Binder design against a translation elongation factor-like protein

The target was a translation elongation factor-like protein from Candidatus Berkelbacteria.

Target sequence: MLDFMVYNNIEEIIKKGDKMVEGKNEGVFIGEITHFFPHVSAAVVKVESPIKIGDQIKIVAANGDQFEQEISSIQIDKKEIEEASVGDEIGLKVDQKVHQGMKVYKI

Starting minibinder: PSLLEVIEAAEEEVLASEEDSAIDRADEAIVAQIRRLVGDKGSKRYKRLIDIAIRYLTDIYVVAMRLWRARRAA

Backbone model:
């Protein structure tokens, strides 16, 4: 009986995980990367949904490559901001190399 | 030259040149100066200077794009 209960729990967990991934809901679309600074390792993003320091994001390339990171700082043209609003064009420190055209999602 | 002097020179070049390559040169030049000032890339000092560079580079990029867009619209 124990094996039966364990088997059912594992299958349920797998189904939940698959549904979340296959739902193609990568989270809330934040914006597209418009520029990458390879030497400082930062990206410029025009914000289409609000974000704040501490948010978890996923950066996705057209070829399917992707990674997740946390927002640790947001730089805007006049000052450092804790939150970015729709329409802001911000500098975002990135953990890995990126390129123009990659999509950024809040997860 | 100081880091600020390097940043100011880079900004002037970017705004005057109207070339995307000037933005890449600014990124490279500023980081090169930070590396000369602070040899240890893992140090808190290095990381703090990089954060400052990101702020200035982002501002330079945004201002440059606005100016270039405005000139093309005129």
């Amino acid at each position: 009986m124990l094996d039966f209960m364990v088997y059912n729990n594992i299958e349920e967990i797998i189904k939940k995980g698959d549904k979340m991934v296959e739902g193609k809901n990568e989270g809330v679309f934040i914006g597209e990367i418009t520029h990458f600074f390879p030497h400082v390792s930062a990206a410029v993003v025009k914000v289409e949904s609000p974000i704040k320091i501490g948010d978890q994001i996923k950066i996705v390339a057209a070829n399917g490559d992707q990674f997740e990171q946390e927002i640790s700082s947001i730089q805007i043209d006049k000052k450092e901001i804790e939150e970015a609003s729709v329409g802001d064009e911000i500098g975002l420190k990135v953990d890995q190399k990126v390129h123009q055209g990659m999509k950024v999602y809040k997860i | 030259p100081s880091l600020l002097e390097v940043i100011e020179a880079a900004e002037e070049e970017v705004l005057a040149s109207e070339e995307d390559s000037a933005i890449d040169r600014a990124d490279e030049a500023i980081v090169a100066q930070i590396r000369r000032l602070v040899g240890d890339k893992g140090s808190k000092r290095y990381k703090r200077l990089i954060d400052i560079a990101i702020r200035y580079l982002t501002d330079i990029y945004v201002v440059a794009m606005r100016l270039w867009r405005a000139r093309r619209a005129a």

Every structure described here, and every gain, loss or neutral effect, was estimated by computation rather than measured.

Round 1. The binder mutation D59Y, in helix 3, was predicted to be beneficial. The aspartate had only grazed the target's loop residues D77 and K78, whereas the tyrosine packed against K78. An aromatic ring can lie along the hydrocarbon part of a lysine side chain, which may explain the gain. The design with Y59 became the baseline.

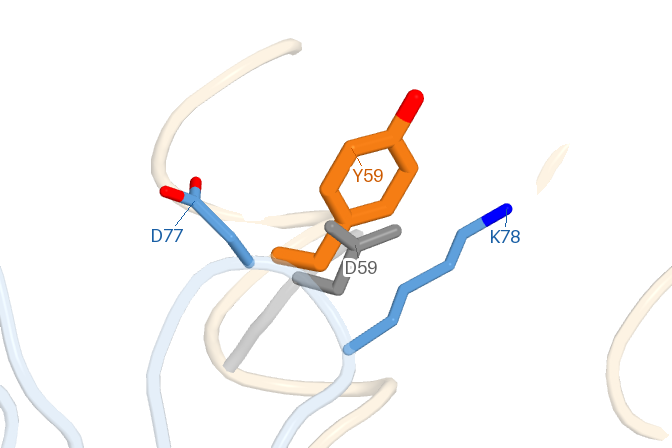
D59Y beside target D77 and K78, with the old side chain in gray, the new one in orange and the target's residues in blue. These views use one predicted model apiece and draw its polar contacts as dashes; the discussion ignores those that don't recur across predictions.

Round 2. Y59K, at the same position, was predicted to be strongly deleterious. The variant could not be placed on the target with confidence, so its contacts were unknown. Giving up the ring that rested on target K78 was a plausible cause, perhaps compounded by setting one positive charge near another. Y59 stayed.

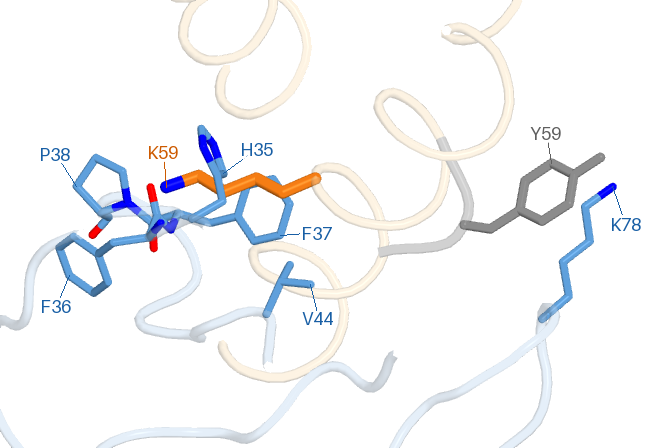
Y59K laid onto the earlier design's pose, with target H35, F37, V44 and K78 among the residues drawn.

Round 3. For Y61W, in helix 3, the predicted effect was sharply negative. The tyrosine had packed against target H35 and V44 and hydrogen-bonded to the backbone of target T34, while the variant had no reliable pose. Tryptophan is bulkier and lacks the hydroxyl, so it probably could not reproduce that fit. The baseline kept Y61.

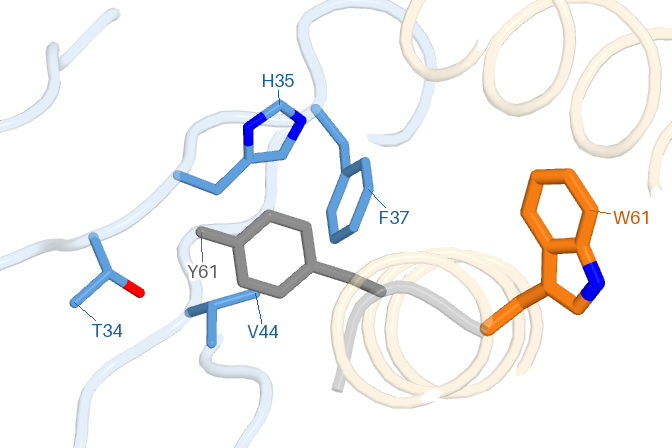
Y61W overlaid on the earlier design's pose, near target T34, H35, F37 and V44.

Round 4. V62K, also in helix 3, was predicted to be very harmful and was discarded. The valine had rested against E89 on a target strand. Although lysine might have been expected to pair with that glutamate, no convincing complex emerged. The position may need compact, nonpolar packing more than an opposite charge.

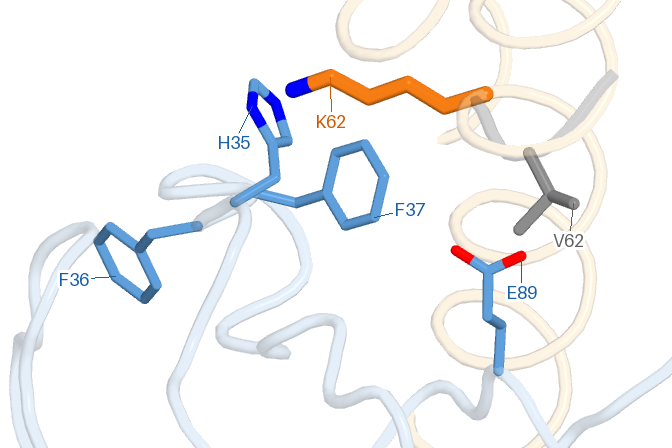
V62K laid onto the earlier design's pose, with target H35, F36, F37 and E89.

Round 5. I23V in helix 2, with I54V and Y59P in helix 3, was predicted to be highly deleterious. Binder I23 had covered target H35 and F37, I54 had reached target V40, A42, Q75, G91 and K93, and Y59 had leaned on target K78. The valines shortened nonpolar side chains, and proline tends to disrupt a helix. With the pose uncertain and the mutations made together, none could be singled out, and all were dropped.

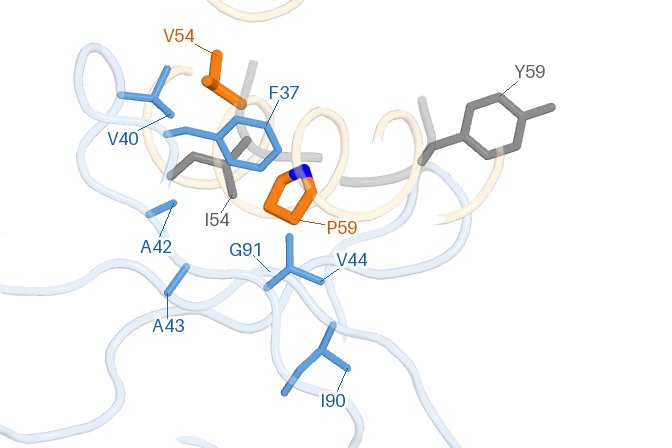
I54V and Y59P overlaid on the earlier design's pose, with target F37, V40, A42, V44 and G91 among the residues drawn.

Round 6. R66Q, late in helix 3, was predicted to be neutral. The arginine's salt bridge to target E89 disappeared and the glutamine made no lasting contact, while binder Y61 gained packing against target F37. Either the salt bridge contributed little or the new packing offset its loss. The baseline retained R66.

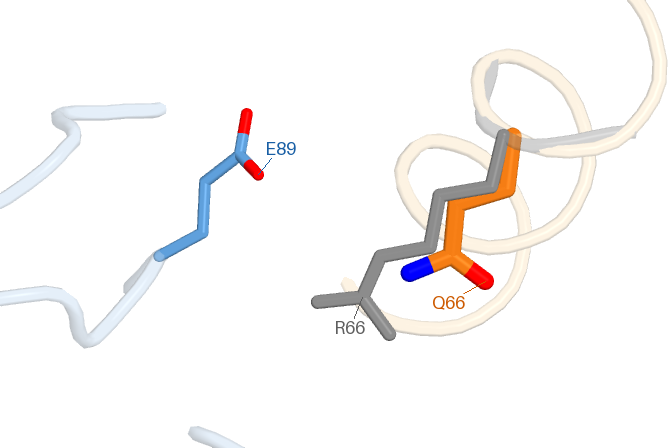
R66Q beside target E89.

Round 7. The predicted effect of E28K in helix 2, combined with Y56F and Y59R in helix 3, was strongly negative. Binder E28 had touched target H39, and both tyrosines had packed against target K78. The variant, which had no dependable pose, reversed a charge, removed a hydroxyl and exchanged a ring for a positive side chain. Their separate effects could not be told apart, and none was kept.

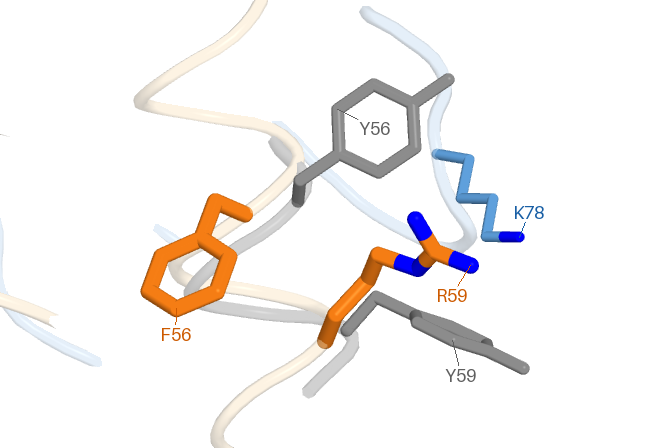
Y56F and Y59R laid onto the earlier design's pose, beside target K78.

Round 8. Y56L, in helix 3, was predicted to be severely harmful. The tyrosine had packed against target K78, and with leucine the binder's placement became uncertain. Nonpolar character alone was apparently insufficient, and the ring or its hydroxyl may have mattered for this contact or for the binder's own fold. Y56 remained.

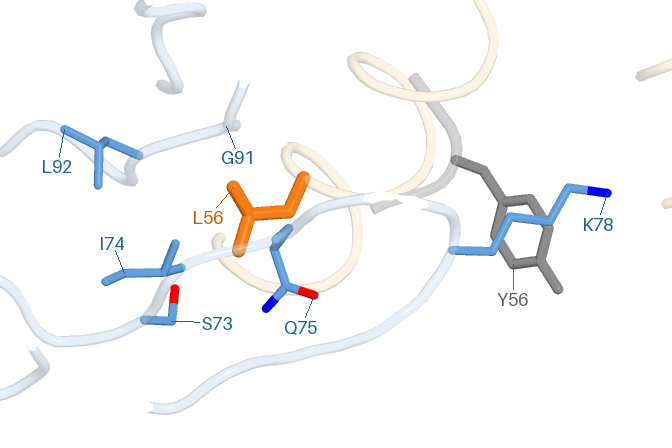
Y56L overlaid on the earlier design's pose, with target Q75, K78 and G91 among the residues drawn.

Round 9. R55Y, in helix 3, was predicted to be deleterious. The arginine had packed against target Q75, K78 and K79, hydrogen-bonded to Q75 and formed a salt bridge with target E80. The tyrosine spread along target Q75 through K79 and hydrogen-bonded to the backbone of K78 and K79, but lost the Q75 hydrogen bond and all contact with E80. Its broader footprint apparently did not make up for those losses, and R55 stayed.

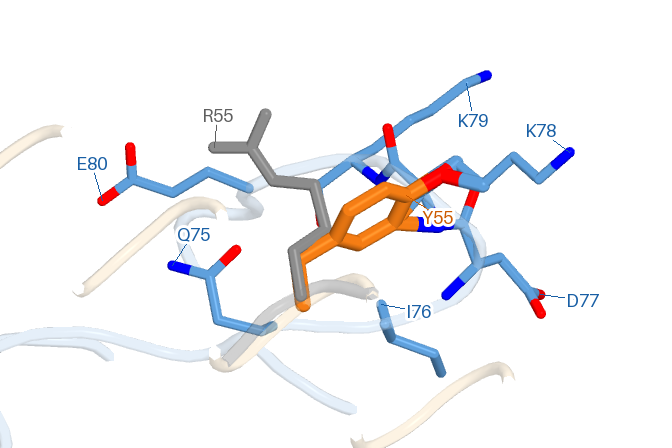
R55Y beside the target stretch from Q75 to E80.

Round 10. For R55V the predicted effect was negative. Valine still touched target Q75 and K78, but it made none of arginine's polar bonds and did not reach target K79 or E80. The salt bridge between binder R66 and target E89 also vanished. Valine was probably too short to span this patch, and the baseline was unchanged.

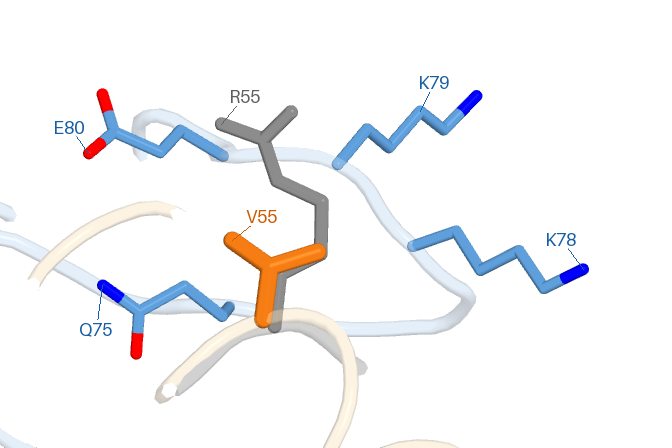
R55V with target Q75, K78, K79 and E80.

Round 11. D24E and E28K in helix 2, together with A53G in helix 3, were predicted to be very harmful and were set aside. Binder D24 and A53 had only brushed target H35 and V40, respectively, and E28 had packed against target H39. No trustworthy pose remained. Glycine can destabilize a helix, and E28K had also been part of round 7, but neither mutation was tested alone.

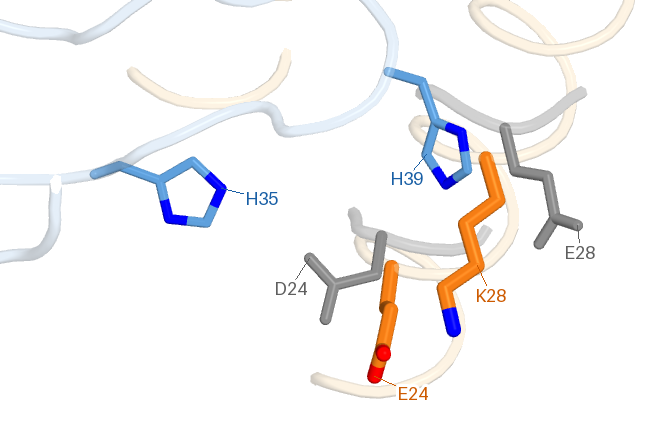
E28K and D24E laid onto the earlier design's pose, near target H35 and H39.

Round 12. Y59R on its own was predicted to be strongly deleterious. As with lysine, replacing the ring that lay on target K78 left no well-defined complex, and arginine's flat, charged end was apparently no substitute. This mutation could by itself have accounted for round 7, which therefore said little about E28K or Y56F. Y59 was kept.

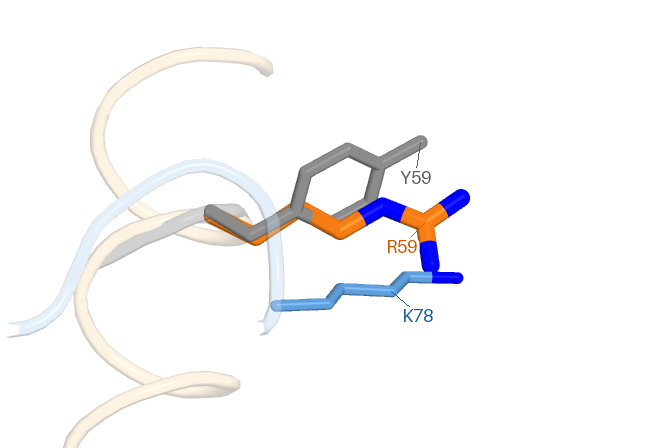
Y59R overlaid on the earlier design's pose, beside target K78.

Round 13. L15F in helix 1, D27E in helix 2 and R55I in helix 3 were together predicted to be helpful. Position 15 had no steady contact with the target before or after. E27 preserved the aspartate's packing on target F37 and H39 and its hydrogen bonds to the backbone of target H39 and V40. I55 gave up arginine's polar bonds but packed against target Q75, K78 and E80, the last of which both tyrosine and valine had missed. Elsewhere, binder E28, V31 and I54 lost packing on target H39, V40 and G91, respectively. The contacts did not explain the gain, and all three mutations entered the baseline with no individual credit.

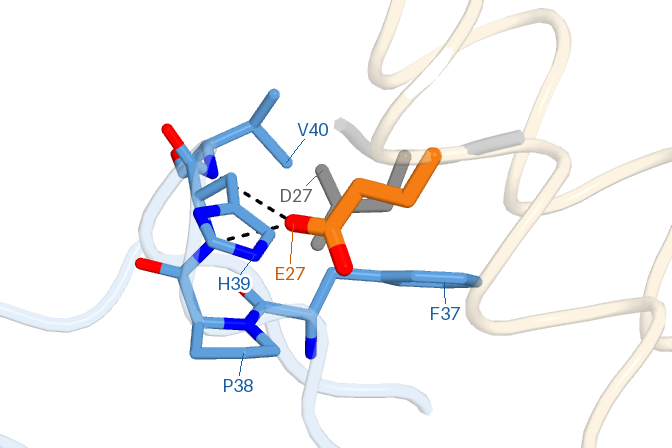
D27E beside target F37, P38, H39 and V40.

Round 14. I54H, in helix 3, was predicted to be harmful. Histidine kept the isoleucine's contacts with target V40, A42 and Q75 but lost target K93. Binder I55 also came away from target E80, while Y61 gained packing on target T34 and F37. A flat, polar ring probably suited the nonpolar surface of V40 and A42 less well than a branched hydrocarbon did. I54 stayed.

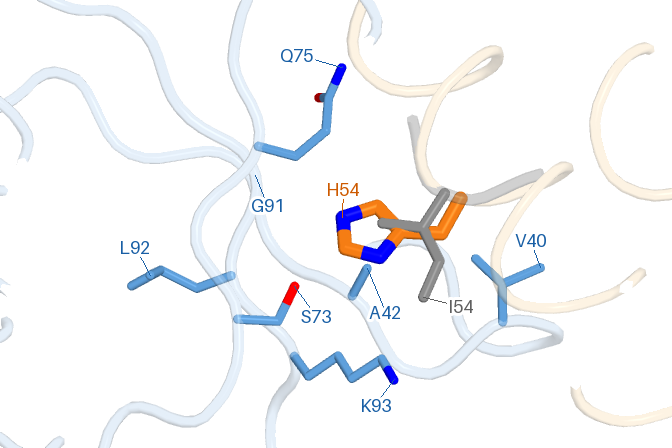
I54H with target V40, A42, Q75 and K93 among the residues drawn.

Round 15. The predicted effect of T58V, in helix 3, was positive. Threonine had packed against target I90 and G91, and valine touched only G91, so added contact was not the reason. Valine has nearly the same shape with a methyl in place of the hydroxyl, and it may have avoided burying a polar group against the target strand. V58 was carried forward.

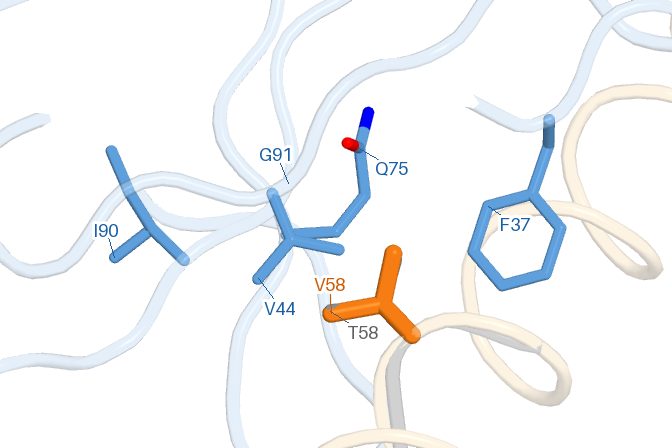
T58V with target F37, V44, Q75, I90 and G91.

Round 16. L4M and A9R in helix 1, with E28D in helix 2, were predicted to be beneficial. Neither helix 1 position had a steady target contact before or after. Binder E28 had by now only skimmed target H39, whereas the shorter aspartate hydrogen-bonded to it. That bond was a plausible source of the gain, though effects of the other mutations on the binder's fold could not be excluded. All three joined the baseline.

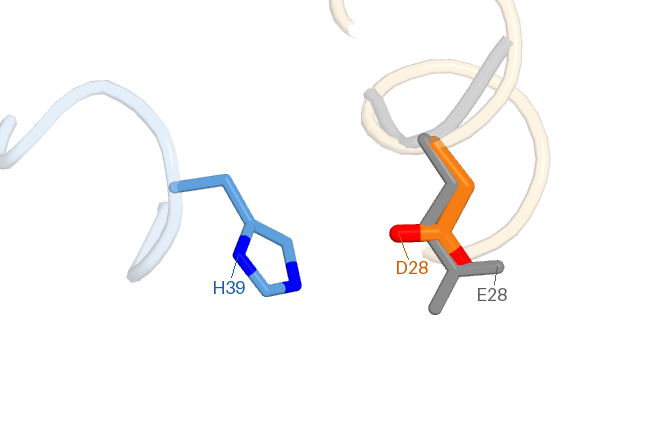
E28D beside target H39.

Round 17. Y59E was predicted to be highly deleterious and was not adopted. Glutamate could in principle have paired with target K78, yet the variant had no reliable pose. Both charges had now fared badly in place of tyrosine, suggesting that the ring's packing was what counted. The contacts did not explain why the starting design had tolerated aspartate here.

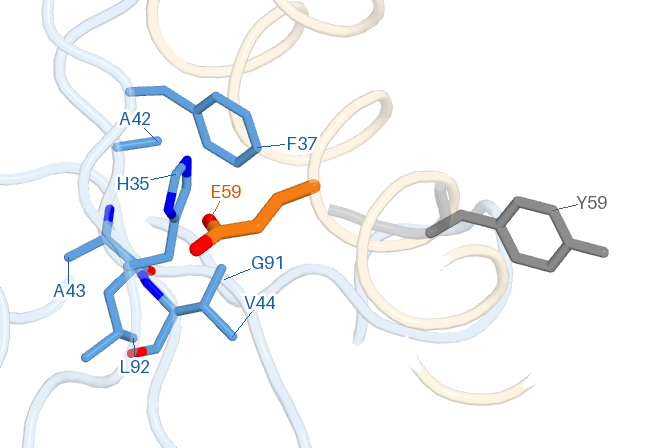
Y59E laid onto the earlier design's pose, with target H35, F37, A42, V44 and G91 among the residues drawn.

Round 18. For I23S, in helix 2, the predicted effect was large and negative. Isoleucine had packed against the rings of target H35 and F37, and with serine the complex could no longer be modelled confidently. A small, polar side chain probably left those rings poorly covered. The baseline kept I23.

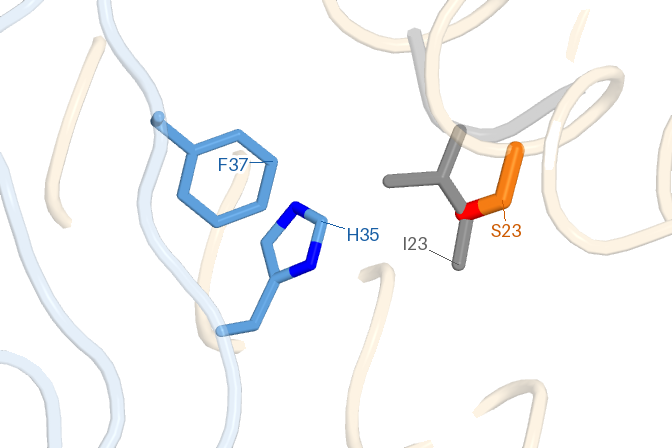
I23S overlaid on the earlier design's pose, beside target H35 and F37.

Round 19. I50Q, in helix 3, was predicted to be harmless, though it brought no clear gain. Glutamine maintained the packing against target V40 and added a hydrogen bond to the backbone of target H39. The new bond may simply have balanced the loss of nonpolar character. I50 was retained.

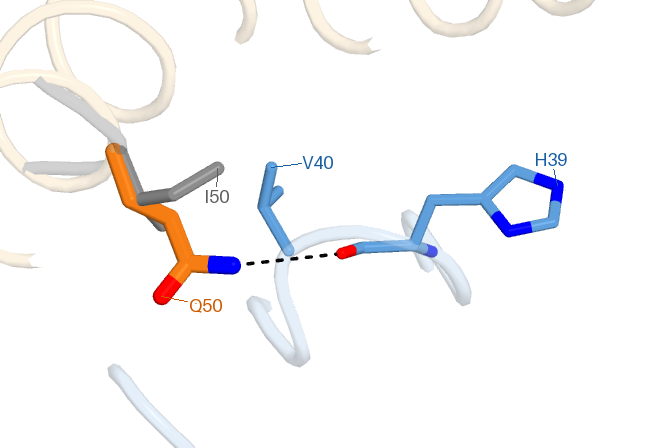
I50Q beside target H39 and V40.

The best design overall was the baseline from round 16, carrying L4M, A9R, L15F, D27E, E28D, R55I, T58V and D59Y. It was predicted to be a large improvement on the start, and its interface was modelled with confidence.

Final sequence: PSLMEVIERAEEEVFASEEDSAIDRAEDAIVAQIRRLVGDKGSKRYKRLIDIAIIYLVYIYVVAMRLWRARRAA

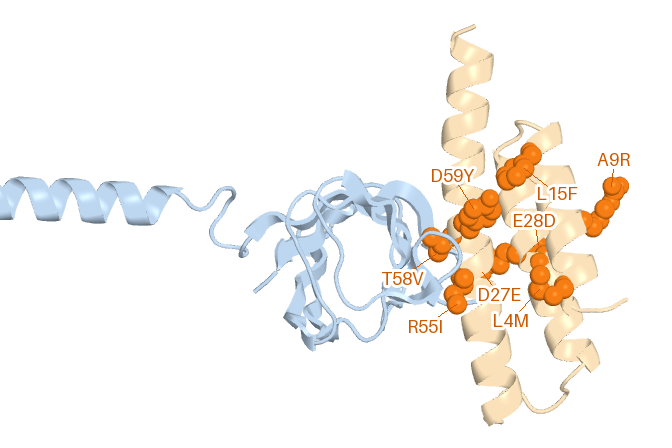
The whole final complex, with the target in pale blue, the binder in pale orange and the side chains that differ from the start as orange spheres.

The predictions favored nonpolar coverage of the target's H35, F37, V40, A42 and V44, supplied by binder helices 2 and 3. They preferred isoleucine to serine at binder position 23, isoleucine to histidine at 54, and tyrosine to tryptophan at 61, where the side chain also hydrogen-bonded to the target T34 backbone. Binder L57, never varied, shared this surface. Against target G91 and E89, compact valines were favored at binder positions 58 and 62.

At target K78, the predictions favored tyrosines at binder positions 56 and 59. Beside them, binder I55 spanned target Q75, K78 and E80, and acidic side chains at binder positions 27 and 28 hydrogen-bonded to the target's H39 loop, although I55, E27 and D28 were each introduced only in combination. Binder positions 50 and 66 accepted glutamine with little predicted effect, and the salt bridge from binder D51 to target K93 went untested.

The predictions argued against trading established packing for a hoped-for charge pair, as in V62K and Y59E. They also disfavored lysine or arginine at binder position 59, leucine at 56, and tyrosine or valine in place of arginine at 55.